Mutating an antibody against a putative RNA-binding protein

The target is a putative RNA-binding protein from Enterobacterales: MCQLKVRLILADNREERVDDVAHIEVSPDRITLSSLFEPPRELYGFQIKEIDCLRNSVLLEWRAA

The starting antibody Fv, numbered sequentially along each chain, is: VH: QVQLVQSGAEVKKPGSSVKVSCKASGGTFRVLILSWVRQAPGQGLEWMGWIIPAIGPTNYAQKFQGRVIITADESSNTAYMELNSLKSEDTAVYYCAKRRTPDESAPGIVQNYGFDIWGQGTMVTVSS VL: DIVLTQTPLSLPVSLGDQASISCRSSQSHVDRWWSLYFHWYLQKPGQSPKLLIYKVSNRASGVPDRFSGSGSGTDFTLKISRVEAEDLGVYFCSQGGKGLRTTFGAGTKLELK

A model of the two together, with the target as the first chain:
């Protein structure tokens, strides 16, 4: 079952969590999160830091210049 | 509350360039989503492109690709739109506009909402 | 490229009338979630546009409840239950795309008969 827990490290170093993510699309300028129950979100200035298959989690980190 | 104040009207000759400024006050400038939209006299609205100052410009409308440069200066809280190789059909009011963000959203996390704050517009007239 | 078709282009009314403006998106297979990034603006004479409705049906701050938006897929509607003089002007629909791209309709002029 692919219901990802996405952890976001924000620009101020707080962590937020987006549950029930079914699809992550990586593009040159953005990462797009699609969930089962919400409209898509586009993330600018973030990169994938970690993918943990055992916990079904993905860590995204603000890395804007 | 964010406010956007633009530079004054300009009259330009064909083939020249124009650089319109948009000074923001309120909010955190480096993470605002600032867009440029123009309106020719008696015509509708045309989106040109956007910038998040901390990240830089990413997408220009195809019609303006190669002629438009959108930049930002964090030290003055000012965004700029430069349009090169001007033609008479570029005569328009140029607006800067801030894209709406939900109250709980964090920098760089966006949904394509509408433009909730607009500058007063800058008339650019291109004539021989 | 998304094309937005507004109808009518001109809408003459008397004050107190109900008004209805339609906007159709050319993109028929748009993911239902992405189609929700649909907005309405009012531009009064001599003014910058103002956001009225965002995400199909949400009124922006300060917008009276006589304005309502609805729609899904490719067909969207703005309704004004009782037109007031301050509502006259040009209404634009807008659809947001991936990468913060934006398209506007050609506009509908709401004017007195």
């Amino acid at each position: 079952m692919c219901q990802l827990k996405v952890r976001l490290i924000l620009a101020d170093n707080r962590e937020e969590r987006v549950d029930d993510v079914a699809h992550i699309e990586v593009s040159p300028d953005r990462i797009t999160l699609s969930s089962l129950f919400e409209p898509p979100r586009e993330l600018y200035g973030f990169q994938i830091k970690e993918i943990d298959c055992l916990r079904n989690s993905v860590l995204l980190e603000w890395r804007a210049a | 509350q964010v406010q956007l104040v633009q530079s004054g009207a300009e009259v330009k000759k064909p083939g020249s360039s124009v650089k319109v400024s948009c000074k923001a006050s309120g909010g955190t400038f480096r993470v605002l989503i600032l867009s440029w939209v123009r309106q020719a006299p008696g015509q509708g609205l045309e989106w040109m492109g956007w910038i998040i100052p901390a990240i830089g410009p990413t997408n220009y409308a195809q019609k303006f690709q190669g002629r438009v440069i959108i930049t930002a200066d964090e030290s003055s809280n000012t965004a700029y739109m430069e349009l090169n190789s001007l033609k008479s059909e570029d005569t328009a009011v140029y607006y800067c506009a801030k894209r709406r963000t939900p109250d709980e959203s964090a920098p760089g996390i966006v949904q394509n909402y509408g433009f909730d704050i607009w500058g007063q517009g800058t008339m650019v007239t291109v004539s021989s | 490229d998304i094309v937005l078709t507004q109808t009518p282009l001109s809408l003459p009314v008397s004050l107190g009338d109900q008004a209805s403006i339609s906007c159709r998106s050319s993109q028929s297979h748009v993911d239902r979630w992405w189609s929700l990034y649909f907005h309405w603006y009012l531009q009064k004479p001599g003014q910058s546009p103002k956001l009225l409705i965002y995400k199909v049906s949400n009124r922006a701050s300060g917008v009276p409840d006589r304005f309502s938006g609805s729609g899904s897929g490719t067909d969207f509607t703005l309704k004004i239950s009782r037109v007031e003089a301050e509502d006259l002007g040009v209404y634009f629909c807008s659809q947001g795309g991936k990468g913060l791209r934006t398209t506007f309709g050609a506009g509908t002029k709401l004017e007195l008969k």

All structures and effects on binding here come from computer prediction rather than measurement.

True or false: heavy-chain I55N and I109V together cost the antibody some predicted binding? True, and the starting sequence remains the working design. In CDR-H2, I55 rests against target Y44, G45 and W62, a patch that the polar asparagine leaves. In CDR-H3, valine keeps I109's contacts with target L43 and F46. That points toward position 55, though the pair cannot prove it.

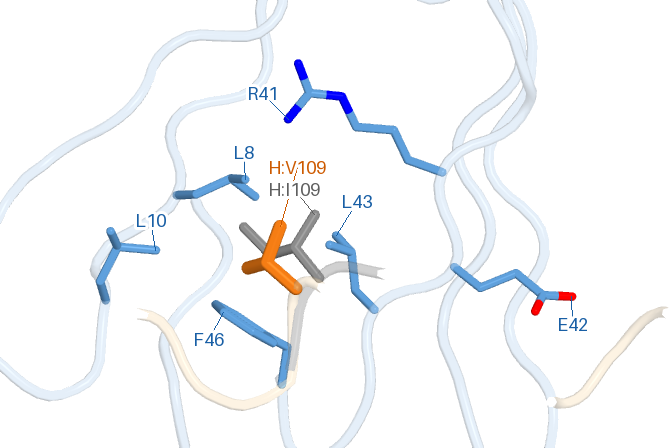
Heavy-chain I109V near target L43 and F46, with the old side chain gray, the new one orange and target residues blue. In every panel, a dashed line is a polar contact in that particular model; the discussion ignores those that don't recur across predictions.

Is the mutant with heavy-chain I55E alone predicted to bind more weakly or more strongly than the working design? Much more weakly, the prediction says. Glutamate keeps the contact with target G45 but loses Y44 and W62. A charged group is probably a poor replacement for a hydrocarbon against these aromatic rings.

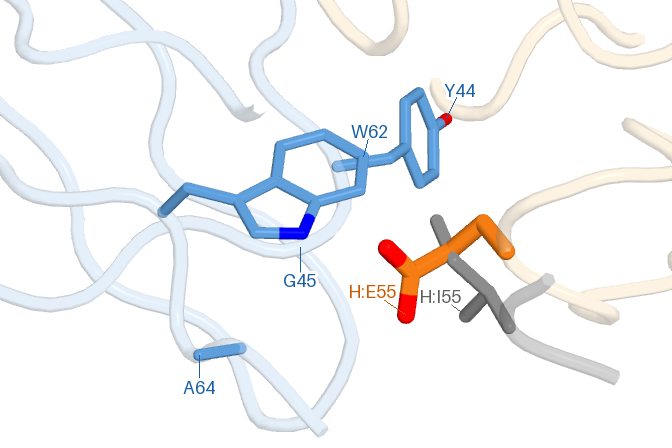
Heavy-chain I55E with target Y44, G45 and W62.

Could heavy-chain I55T with light-chain Y37K loosen the modelled grip? Yes, severely. I55 covers the aromatic patch, while Y37, in CDR-L1, touches target P39 and hydrogen-bonds to the backbone of P40. The mutant has no reliable docked arrangement, so its contacts cannot explain the loss or apportion it.

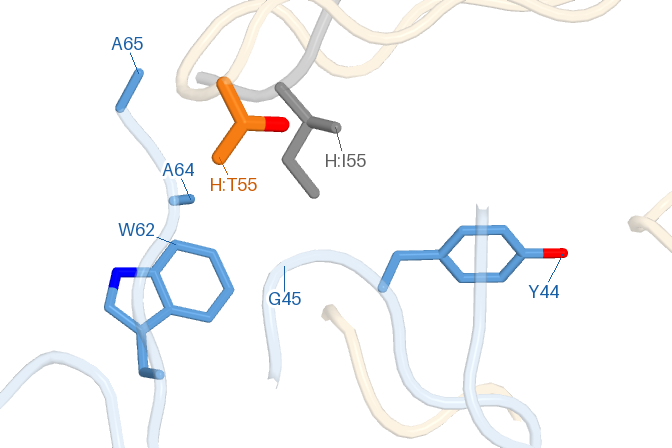
Heavy-chain I55T laid onto the working design's pose, near target Y44, G45 and W62.

Is the predicted effect of heavy-chain I55L with P57K positive, negative or null? Positive, and this becomes the working design. Leucine keeps target Y44, G45 and W62 and also reaches A64. Lysine lies against Y44, where proline had no consistent contact, and heavy-chain I52 joins in. Fuller coverage of this patch may explain the gain, but neither mutation can claim it alone.

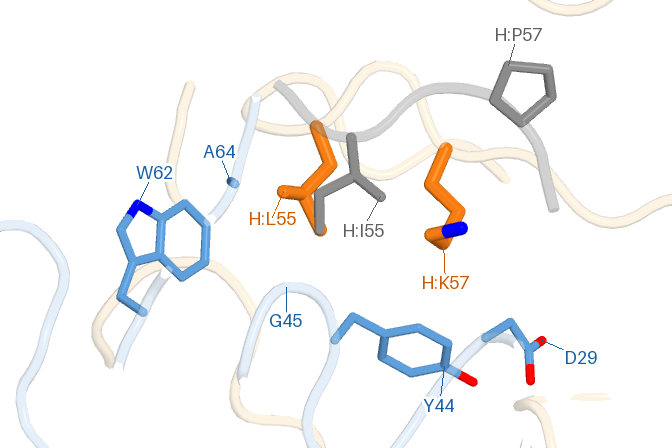
Heavy-chain I55L and P57K with target Y44, G45, W62 and A64.

Is light-chain W34V likely to gain or lose predicted affinity? Likely neither, so W34 stays. This CDR-L1 tryptophan touches target T32, P40 and E42, and valine holds none of them. Neighboring W33 also shifts its contacts, while heavy-chain Y113 meets target P39. This edge of the interface seems able to rearrange at little cost.

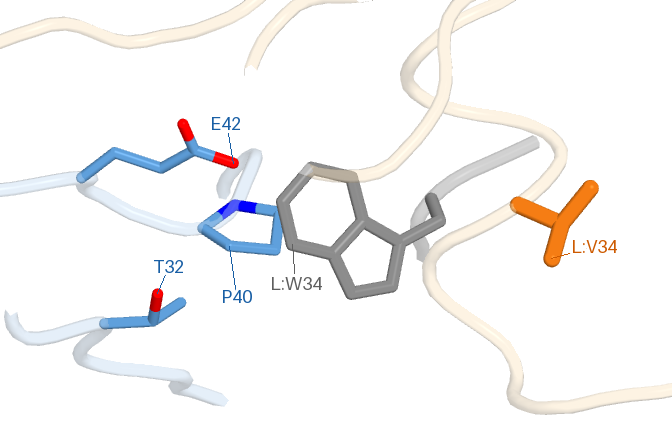
Light-chain W34V with target T32, P40 and E42.

True or false: heavy-chain G108A reduces predicted binding? True, and by a lot. In CDR-H3, G108 forms a backbone-to-backbone hydrogen bond with target Y44. Alanine touches target W62 but loses that bond. Its added methyl group probably keeps the loop from fitting closely against the target strand.

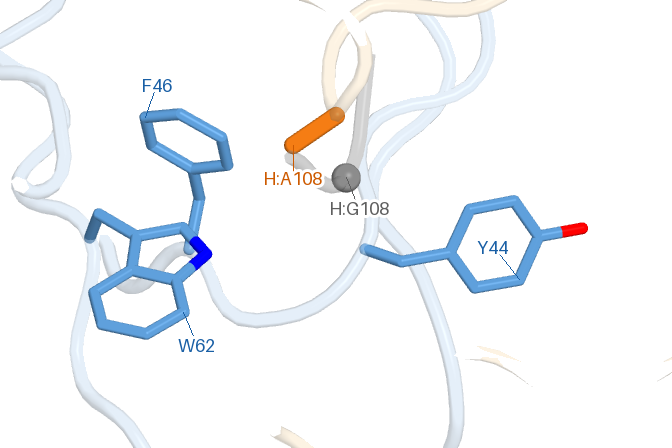
Heavy-chain G108A with target Y44, F46 and W62.

Would the heavy-chain W50Q mutant be expected to bind more weakly or more strongly? Probably neither, and the working design keeps W50. This CDR-H2 ring leans on target Y44, whereas glutamine finds no lasting partner. A new salt bridge between heavy-chain K57 and target D29 may offset the loss.

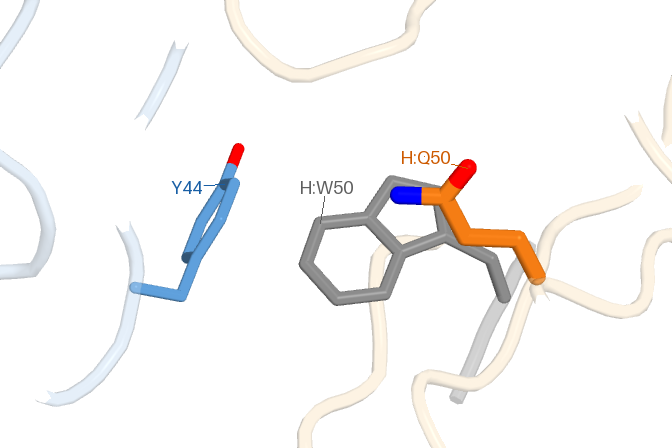
Heavy-chain W50Q with target Y44.

Could heavy-chain E104K, I109V and Q111L, plus light-chain G99H, loosen the modelled grip? Yes, greatly. In CDR-H3, position 104 goes from grazing target E16 to grazing R14, and valine keeps L43 and F46. Leucine stays against target R41 but drops glutamine's hydrogen bond to the P39 backbone. In CDR-L3, histidine keeps the backbone bond to target E42 and adds hydrogen bonds to R30 and E42. These contacts do not explain so large a loss.

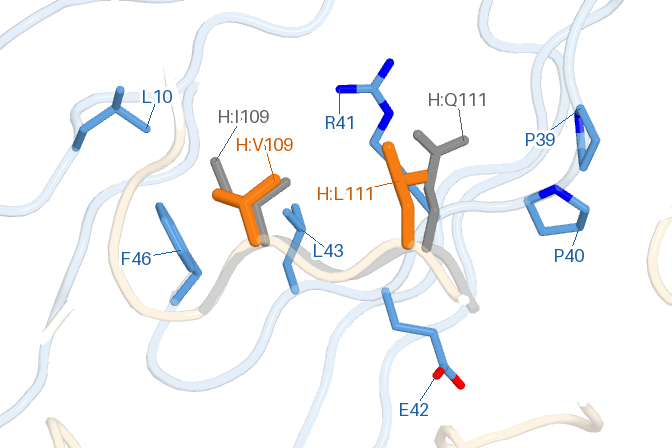
Heavy-chain I109V and Q111L with target P39, R41, L43 and F46.

Is the predicted effect of heavy-chain Q111W positive, negative or null? Positive, and the mutation is carried forward. Tryptophan gives up the hydrogen bond to target P39 but stays against R41. A broad aromatic ring can stack on arginine's flat, positively charged end, which plausibly outweighs the lost bond.

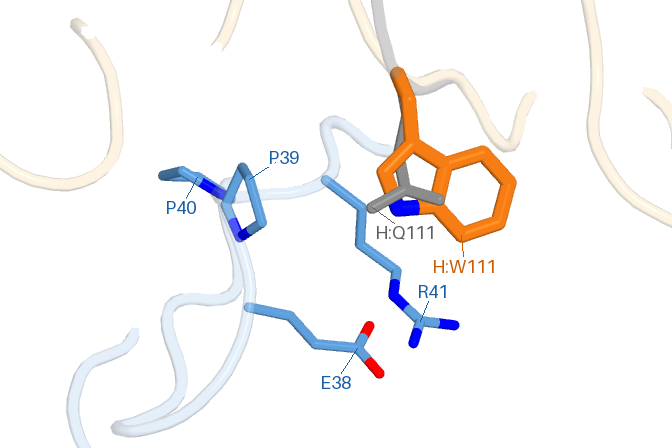
Heavy-chain Q111W with target P39, P40 and R41.

Is heavy-chain Y113W likely to gain or lose computed affinity? Likely to lose it. Neither ring makes steady contact with the target from this CDR-H3 position, though heavy-chain K57 slips off target Y44 in the mutant. The effect is presumably indirect, and the contacts leave its cause unclear.

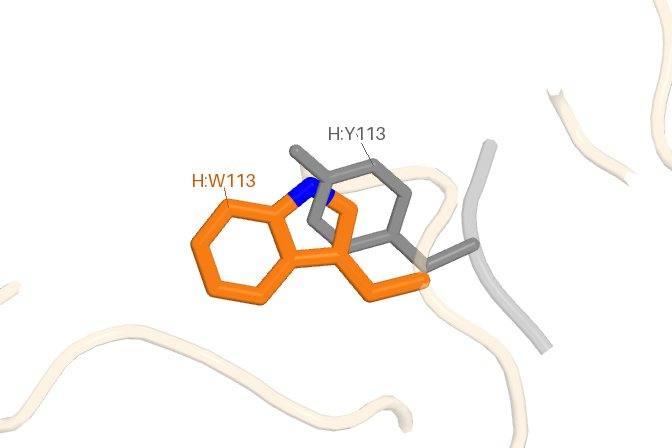
Heavy-chain Y113W, with no target residue close enough to draw.

True or false: light-chain L36A costs some predicted binding? True. Both side chains touch target P39 from CDR-L1, but alanine offers the proline ring less nonpolar surface, which may account for the drop. Light-chain L100 also loses a backbone hydrogen bond to target E42.

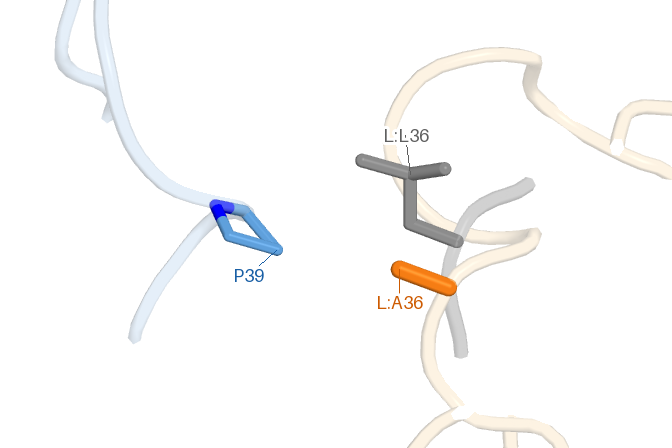
Light-chain L36A with target P39.

Is the heavy-chain W111E mutant predicted to bind more weakly or more strongly? More weakly, most likely. Glutamate replaces tryptophan's packing against target R41 with a salt bridge. Pairing charges means taking both partly out of water, and here that seems to pay less than covering the arginine with a ring.

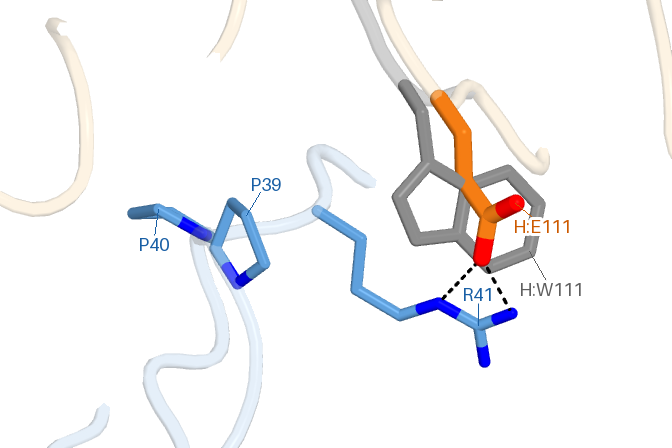
Heavy-chain W111E with target P39, P40 and R41.

Could heavy-chain A106Q, I109V and N112P, plus light-chain G96P, loosen the modelled grip? No, it is predicted to tighten, and all four enter the working design. Glutamine keeps alanine's contact with target L10 and adds a hydrogen bond to D12, while valine holds L43 and F46. P112 only brushes target P40 and P96 has no steady contact, but prolines may stiffen CDR-H3 and CDR-L3. Light-chain K98 also gains a salt bridge to target E25. No single mutation can be credited.

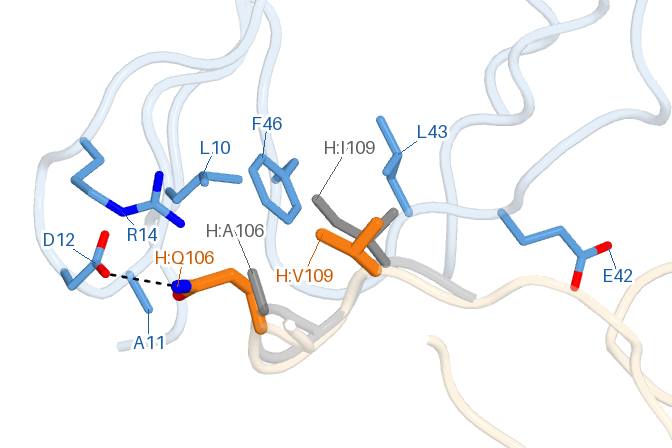
Heavy-chain I109V and A106Q with target L10, D12, L43 and F46.

Is the predicted effect of heavy-chain L32N, W111Q and P112N, plus light-chain K98P, positive, negative or null? Negative. Position 32, in CDR-H1, stays off the target, and position 112 loses its faint touch on target P40. Q111 regains the bond to target P39, while P98 loses the salt bridge to E25. Removing W111 is a reasonable suspect, since tryptophan outperformed glutamine when changed alone.

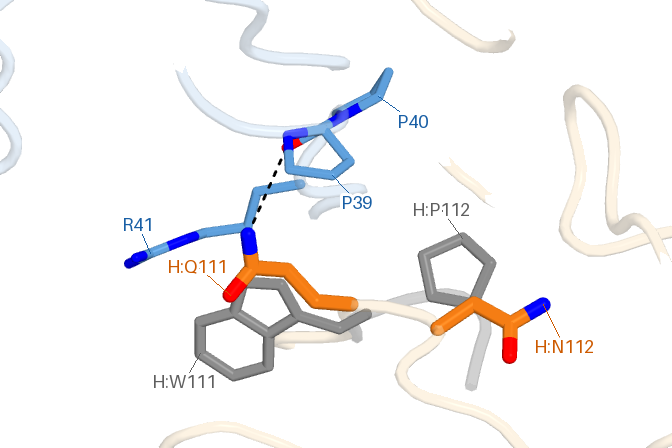
Heavy-chain W111Q and P112N with target P39, P40 and R41.

Is light-chain N58D with K98P expected to gain or lose affinity? Likely neither, so both are left out. Position 58, in CDR-L2, has no steady target contact either way. Proline again removes the salt bridge to target E25 and only skims R30 and E42, suggesting that this bridge contributes little.

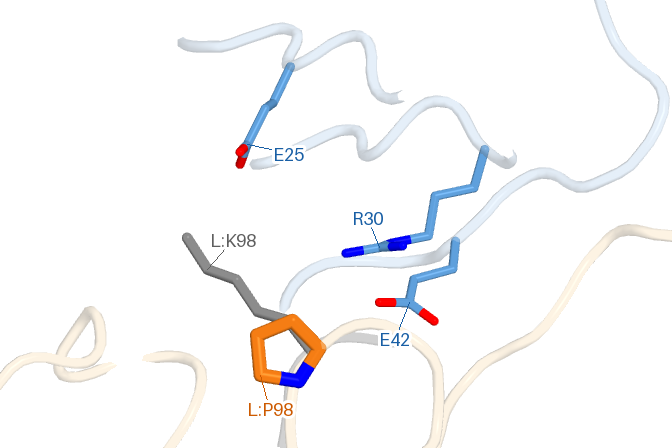
Light-chain K98P with target E25, R30 and E42.

True or false: light-chain Y37S costs some predicted binding? False; it stays about level, and Y37 is kept. Tyrosine lies against target P39 and P40 and hydrogen-bonds to the P40 backbone, while serine hardly reaches either. New contacts, from heavy-chain K57 to target D29 and heavy-chain V109 to target R41, may compensate.

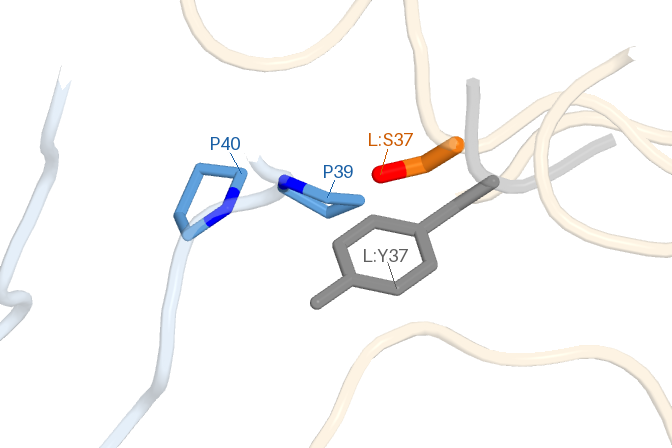
Light-chain Y37S with target P39 and P40.

The best design overall carries heavy-chain I55L, P57K, A106Q, I109V, Q111W and N112P, plus light-chain G96P. Its interface is confidently modelled, and it is predicted to bind far better than the start.

Its sequence is: VH: QVQLVQSGAEVKKPGSSVKVSCKASGGTFRVLILSWVRQAPGQGLEWMGWIIPALGKTNYAQKFQGRVIITADESSNTAYMELNSLKSEDTAVYYCAKRRTPDESQPGVVWPYGFDIWGQGTMVTVSS VL: DIVLTQTPLSLPVSLGDQASISCRSSQSHVDRWWSLYFHWYLQKPGQSPKLLIYKVSNRASGVPDRFSGSGSGTDFTLKISRVEAEDLGVYFCSQPGKGLRTTFGAGTKLELK

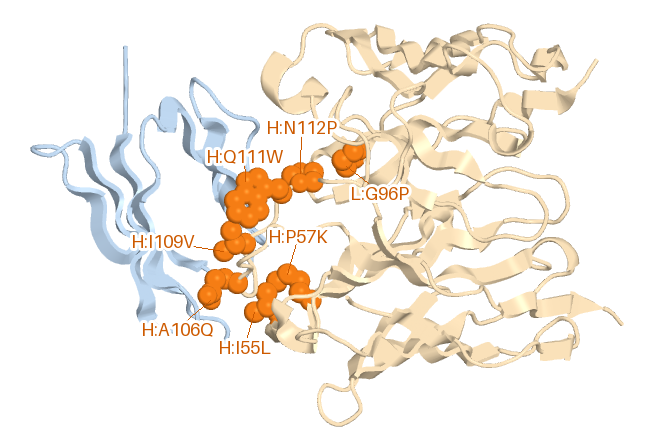
The final complex, with the target pale blue, the antibody pale orange and side chains that differ from the start as orange spheres.

The predictions favor a CDR-H3 that pairs its backbone with target E42 and Y44, through heavy-chain V110 and a glycine at 108. Around that pairing, they favor an aliphatic side chain at heavy-chain 109 against target L43 and F46, tryptophan at heavy-chain 111 against R41, and leucine or isoleucine at heavy-chain 55 over Y44, G45 and W62. Heavy-chain K57 beside target Y44 and Q106 reaching D12 belong to improved combinations, though neither is tested alone.

On the light chain, leucine is preferred to alanine at 36, against target P39. Light-chain W34, Y37 and K98 appear more negotiable, as does heavy-chain W50. The predictions argue against polar or charged residues at heavy-chain 55, even a methyl group at 108, and tryptophan at 113. They also disfavor trading the ring at heavy-chain 111 for a salt bridge.